A nanobody against a DivIVA domain-containing protein

The starting design was a 113-residue nanobody (VHH), set against a mostly helical surface of a DivIVA domain-containing protein from Saccharothrix. All structures and binding outcomes described here are computational predictions, not measurements.

Target sequence: MSFTSHAGKVRDPTLPHAHRVSALKSCVQLYHPLGFQETLEFLRTTAGRFERDENALLAALEVLEQSRAAWQAAVAEYAERRRAEKRAGSRVPREPNPYRPTRWYG

Starting nanobody: QVQLVESGGGLVQPGRSLRLSCAASGYSISSLVVAWYRQAPGKQRELVASIFSNGYTNYADSVKGRFTISRDNGKNTVYLQMNSLKPEDTAVYYCNVIGSNYWGQGTQVTVSS

Numbering runs sequentially along each chain, without an antibody scheme. The binder's CDR2 covered much of the site: F52 lay on target T46, A47, A59, E62 and V63, with Y56 beside it, while S50, S53 and N58 supplied hydrogen bonds. Binder V33 in CDR1 and I98 in CDR3 both hydrogen-bonded through their backbones to target Q66. Each variant was made from, and compared with, the best design up to that point, called the parent sequence. Edited positions always belong to the binder.

The model suggested that Y56->Q and S100->T together left affinity higher than before. In CDR2, Y56 had hydrogen-bonded to the backbone of target A47 and lain against A47, N55, A56 and A59, whereas glutamine packed only against N55. In CDR3, S100 had grazed target G106, and threonine, with its extra methyl group, rested on A70. Contacts shifted elsewhere too, and neither edit could be credited alone. Both were carried forward.

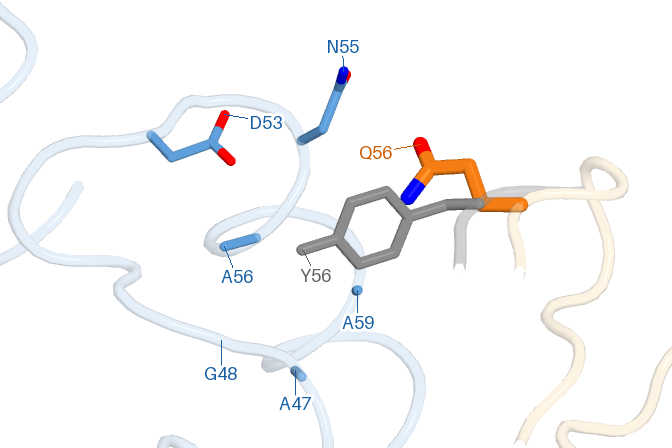
Y56->Q near target A47, N55, A56 and A59, with the old side chain gray, the new one orange and target residues blue. Each close-up shows one of several predicted models, with close polar atoms joined by dashes; a bond that most other predictions lack is treated as absent in the text.

The predicted binding outcome for S31->R, against the new parent sequence, was a gain. This CDR1 serine had only brushed target Q66, and arginine brushed both Q66 and E62. Such faint contacts explained little, although a positive charge near the acidic E62 may have helped. The edit was kept.

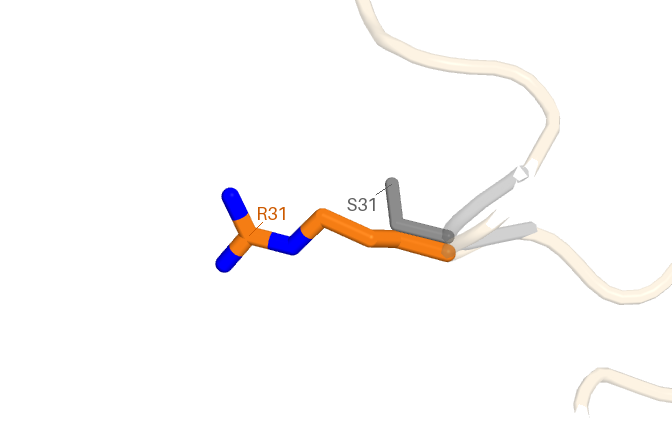
S31->R, with no target residue close enough to be drawn.

When V97->S was introduced, modelled binding was greatly weakened. V97 in CDR3 had packed against target Q66, and with serine the nanobody could no longer be placed reliably. A small polar group probably could not replace the branched hydrocarbon, either against the target or in supporting the loop. The edit was dropped.

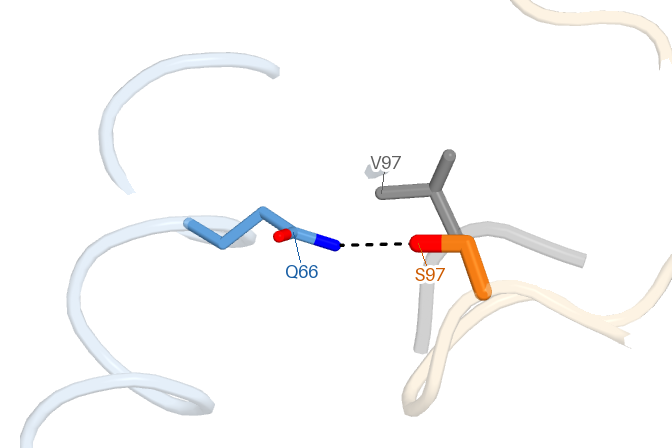
V97->S beside target Q66.

Here S53->G with N101->R sharply lowered predicted binding, and neither was kept. S53 in CDR2 had hydrogen-bonded to target E62 through both side chain and backbone. N101 in CDR3 had packed against target W104 and G106 and hydrogen-bonded to the backbones of W104 and Y105. The variant had no dependable pose. Losing the serine hydroxyl or crowding the target loop with arginine could each have been responsible.

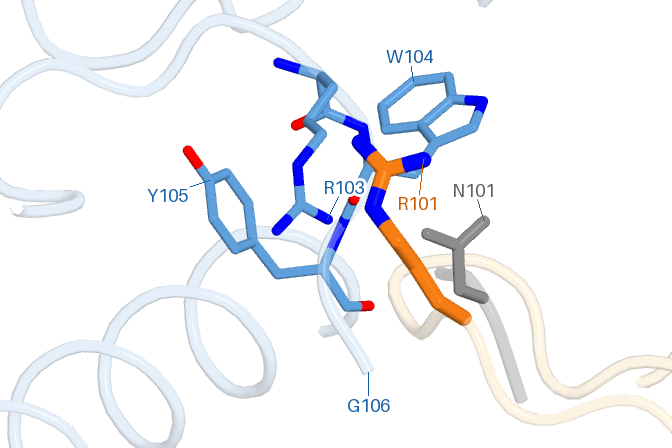
N101->R near target R103, W104, Y105 and G106, with the variant laid onto the earlier design's pose.

The model suggested that L32->A left affinity far lower than before. L32 in CDR1 had made only glancing contact with target Q66, yet the alanine variant found no convincing position on the target. So light a contact could hardly explain this, which hinted that leucine helped hold the binder's own loop in shape. Leucine stayed.

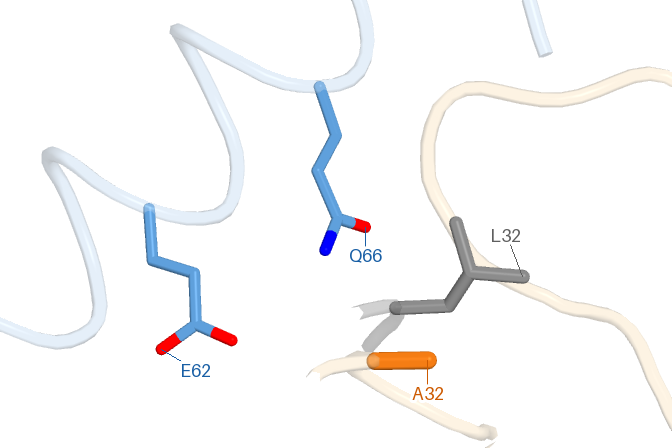
L32->A near target E62 and Q66.

The computed outcome for L32->Q was a large loss. Glutamine is much closer to leucine in size, but the light touch on target Q66 again gave way to an uncertain pose. Bulk without hydrophobic character was apparently not enough, and the parent sequence stood.

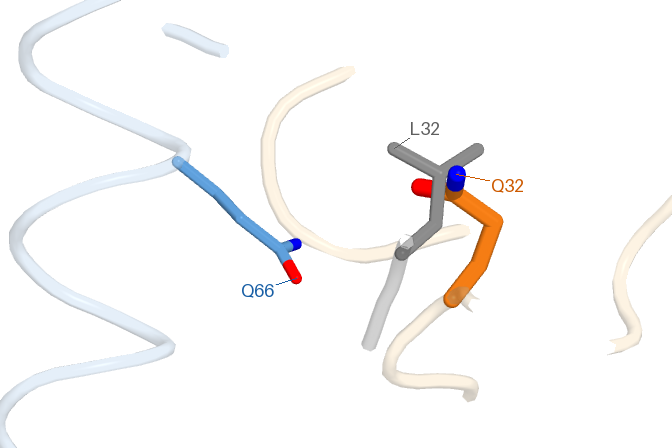
L32->Q beside target Q66.

When L32->K was introduced, predicted binding was severely weakened. Lysine did yield a pose, and it packed against target Q66 more fully than leucine had. However, binder T100 lost its packing on Q66 and A70, and N101 its packing on W104. A closer local contact thus came with a looser CDR3, consistent with a structural role for leucine. The edit was discarded.

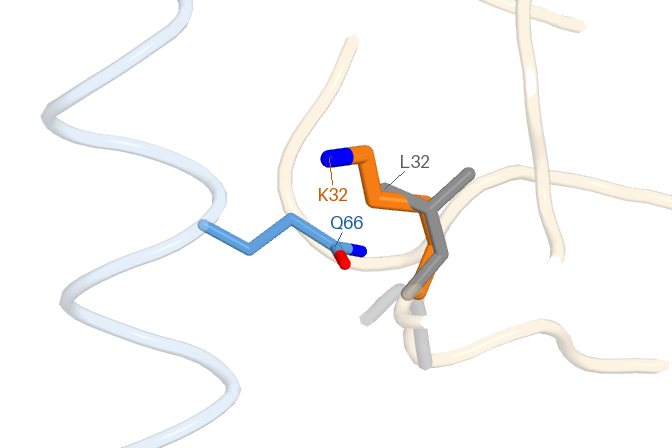
L32->K beside target Q66.

Here S50->G lowered modelled binding by a wide margin and was rejected. This CDR2 serine had hydrogen-bonded to the backbone of target T46 in the starting design, though it only skimmed T46 in the parent sequence. With glycine, no trustworthy complex emerged. Removing the hydroxyl, or making the strand more flexible, may have unsettled CDR2.

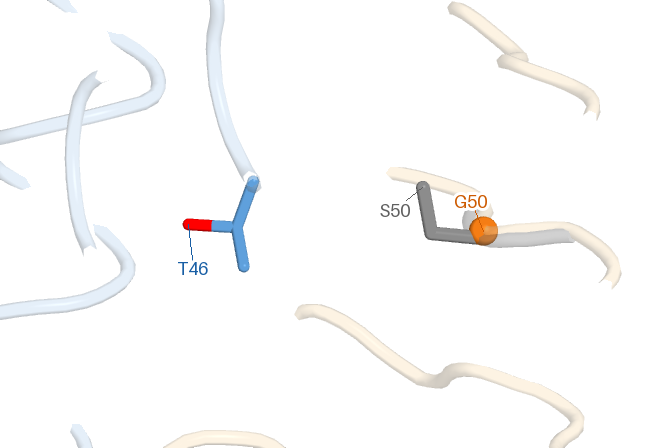
S50->G near target T46, with the variant laid onto the earlier design's pose.

The model suggested that R31->G left affinity lower than before. Arginine had lightly touched target E62 and Q66, and glycine retained only a trace of contact with E62. Binder L32 gained packing on Q66 while T100 lost it. Arginine had now outperformed both serine and glycine, as would be expected if its charge or reach helped, and it was retained.

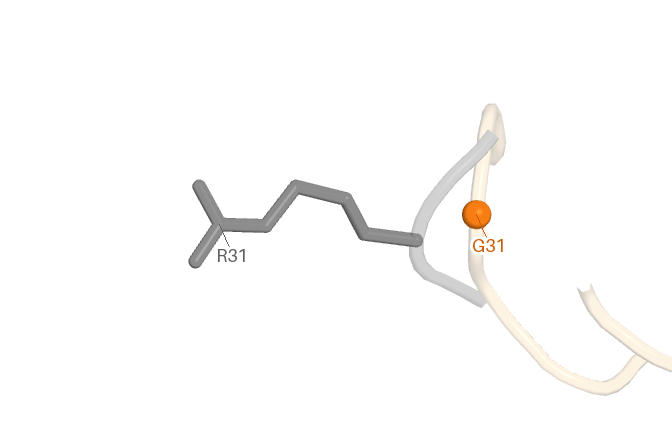
R31->G, with no target residue near enough to be shown.

The predicted outcome for I98->G was a heavy loss. I98 in CDR3 had packed against target F42, T46 and V63 while its backbone hydrogen-bonded to Q66. Glycine left nothing to cover that largely nonpolar patch, and the pose became unreliable. The isoleucine, which stayed, probably served as a hydrophobic anchor.

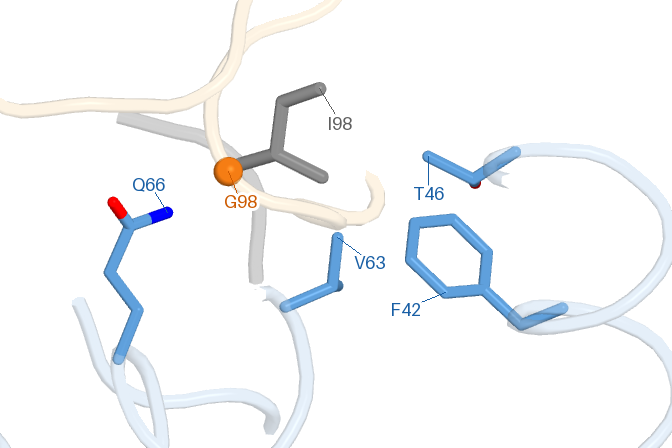
I98->G among target F42, T46, V63 and Q66.

When Y102->F was introduced, computed binding was essentially unchanged. Both rings at this CDR3 position rested on target G106, so the tyrosine hydroxyl appeared to add little. With no clear advantage to the edit, the parent sequence kept tyrosine.

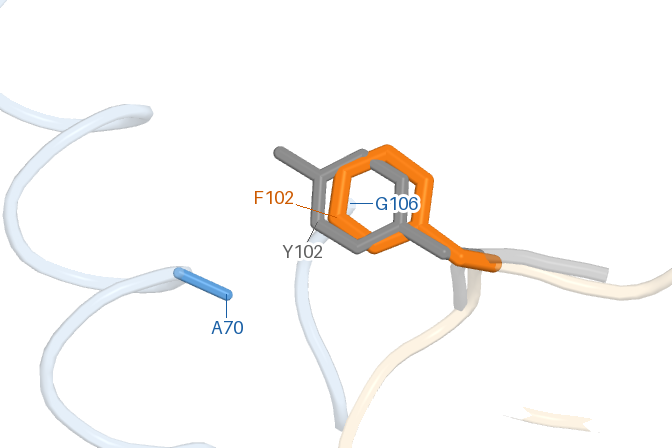
Y102->F near target A70 and G106.

Here V33->P lowered predicted binding steeply. Valine had packed against target E62 and Q66 and made a backbone hydrogen bond to Q66. Proline kept the packing and added V63, but that bond disappeared, as did the one from binder I98 to Q66. Proline has no backbone NH to donate and restricts the chain's shape, either of which could have disturbed this arrangement. New hydrogen bonds from binder Q56 to the backbones of target A47 and A56 did not compensate, and the edit was dropped.

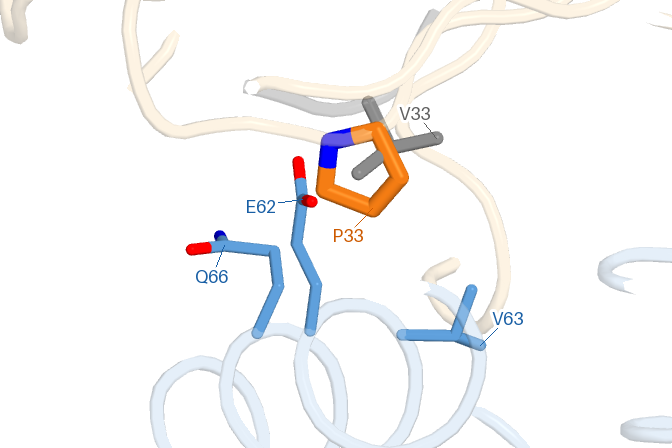
V33->P against target E62, V63 and Q66.

The model suggested that L32->G with N58->G left affinity much lower than before. The pair removed the leucine that grazed target Q66 and the CDR2 asparagine that hydrogen-bonded to the backbone of target T46, and no credible pose remained. Earlier losses at position 32 made that edit a suspect, but the two effects could not be separated. Neither was carried forward.

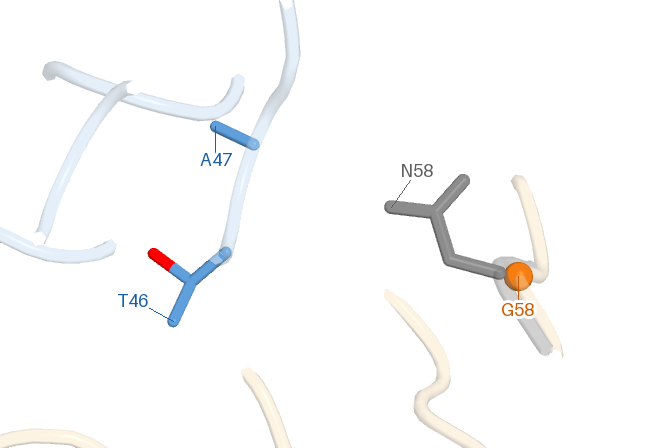
N58->G near target T46 and A47, with the variant laid onto the earlier design's pose.

The modelled outcome for N58->A was a large loss. Alanine lacks asparagine's amide, and the hydrogen bond to the backbone of target T46 was reduced to a faint touch. Binder F52 also lost its packing on target V63, and V97 and T100 theirs on Q66. The amide may therefore have helped seat the whole nanobody, and it was retained.

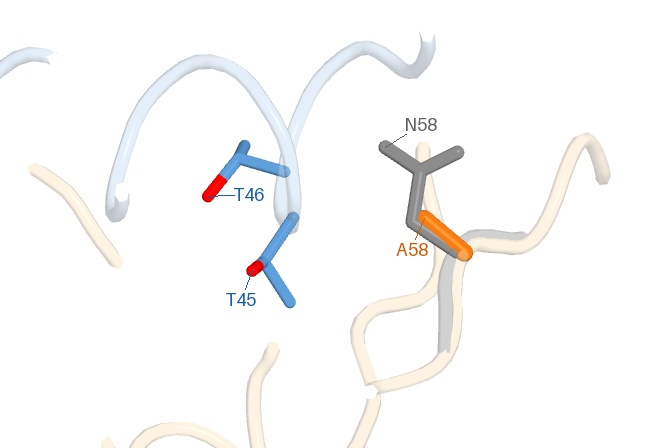
N58->A near target T45 and T46, with the old binder laid onto the new pose.

When G99->R was introduced, predicted binding was drastically weakened. The backbone of G99 in CDR3 had hydrogen-bonded to target S67, and the arginine variant could not be positioned with any certainty. Glycine probably let the loop approach the helix more closely than a long side chain would allow, so the edit was set aside.

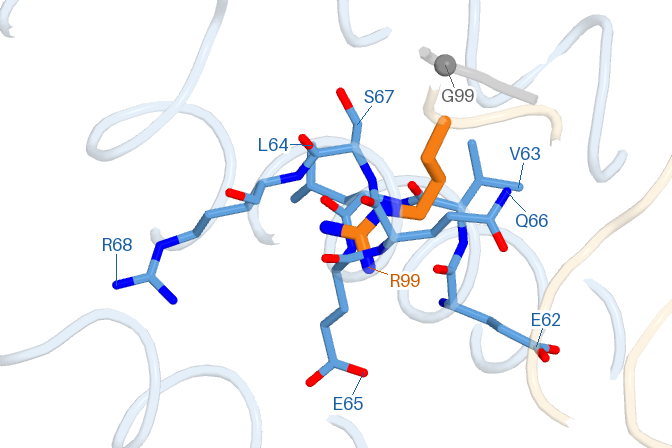
G99->R against the target stretch from E62 to R68, including S67, with the variant laid onto the earlier design's pose.

Here N58->S lowered computed binding, though less than alanine had. Serine made no lasting contact with the target, so the bond to the T46 backbone was again missing. Binder F52 lost target V63 and T100 lost Q66, while V33 picked up V63. Serine was presumably too short to stand in for asparagine, although the contacts did not show why it fared better than alanine. Asparagine stayed.

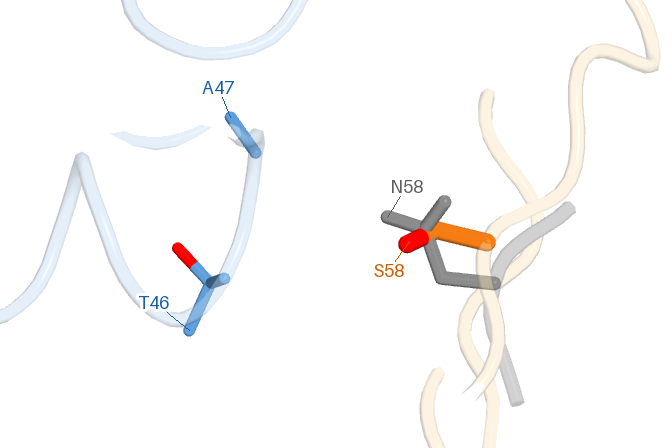
N58->S near target T46 and A47.

The model suggested that V33->Y left affinity far below that of the parent sequence. Valine had fitted against target E62 and Q66 with its backbone bonded to Q66, whereas tyrosine gave no reliable pose. The ring was probably too large for the space. Together with the proline result, this suggested a need for both compact size and an ordinary backbone, and valine remained.

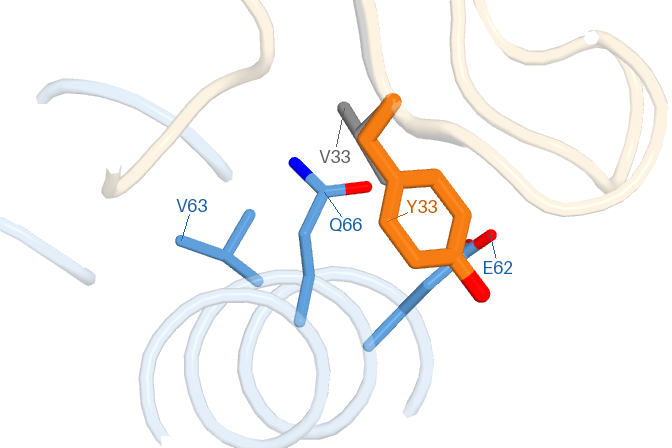
V33->Y near target E62, V63 and Q66, with the variant laid onto the earlier design's pose.

The predicted outcome for Q56->Y was a gain. In the parent sequence, glutamine only skimmed target A47, N55 and A59. The restored tyrosine hydrogen-bonded to the A47 backbone and packed against N55, A56 and A59, a surface of small side chains that suits a broad ring. Binder N58 regained its contacts with the T45 backbone and A47, and N101 added packing on Y105, though T100 lost Q66. This hinted that the earlier paired gain came from S100->T, although that edit was never tried alone. Tyrosine was carried forward.

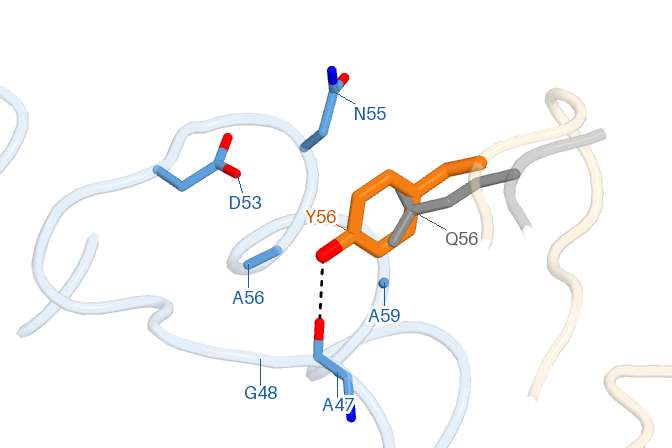
Q56->Y near target A47, N55, A56 and A59.

When L32->K and N54->S were introduced together, modelled binding was greatly weakened. Lysine again packed against target Q66, while the light contact at CDR2 position 54 moved from target N55 to E62. In CDR3, V97 lost Q66, G99 lost its hydrogen bond to S67, and T100 lost A70. This resembled the effect of lysine alone, leaving the serine's contribution unknown. Neither edit was kept.

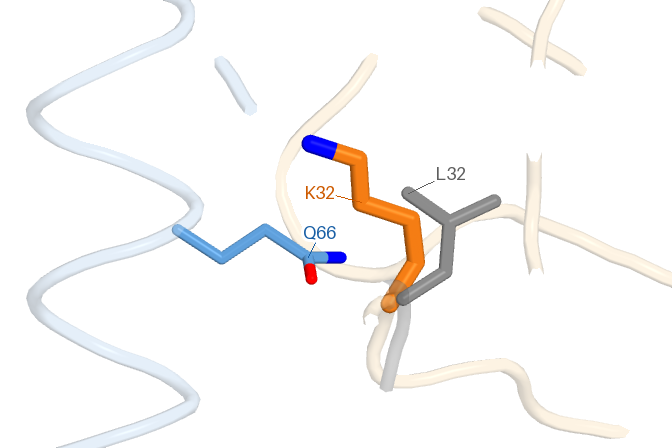
L32->K, from the paired variant, beside target Q66.

The best design overall was the variant that restored Y56, which differed from the start only by S31->R and S100->T. It was predicted to bind far better than the starting design, and its interface was modelled with confidence.

Final nanobody: QVQLVESGGGLVQPGRSLRLSCAASGYSISRLVVAWYRQAPGKQRELVASIFSNGYTNYADSVKGRFTISRDNGKNTVYLQMNSLKPEDTAVYYCNVIGTNYWGQGTQVTVSS

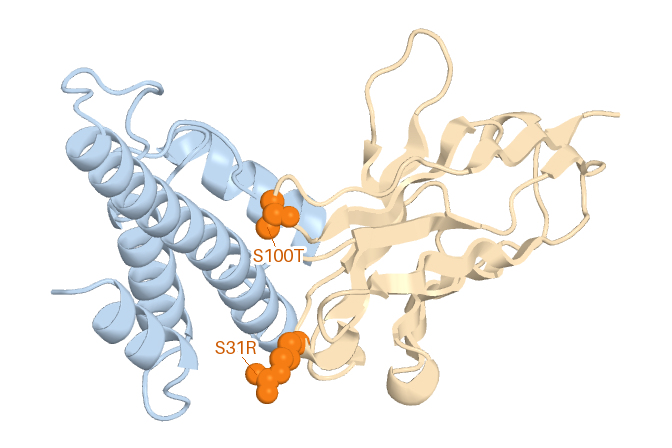
The whole final complex, with the target pale blue, the binder pale orange and side chains that differ from the start as orange spheres.

Taken together, the predictions favored a binder that covered this target's helices with hydrophobic side chains and met its exposed backbone with polar ones. Binder I98 covered target F42, T46 and V63, F52 lay across A47, A59, E62 and V63, and tyrosine suited position 56 better than glutamine. Compact valines at 33 and 97 packed on target Q66, which also hydrogen-bonded to the backbones of V33 and I98. Asparagine at 58 and serine at 50 reached the target backbone around T46, and glycine at 99 sat close to S67. Binder S53 held target E62 and N101 held the loop from W104 to G106, though their separate importance remained untested.

Around this core, the predictions favored arginine at 31, leucine at 32 and probably threonine at 100, and accepted either tyrosine or phenylalanine at 102. They argued against shrinking the side chains at 50, 58, 97 or 98, adding bulk at 33 or 99, placing proline at 33, or trading L32 for a small, polar or charged residue, even one that touched the target more.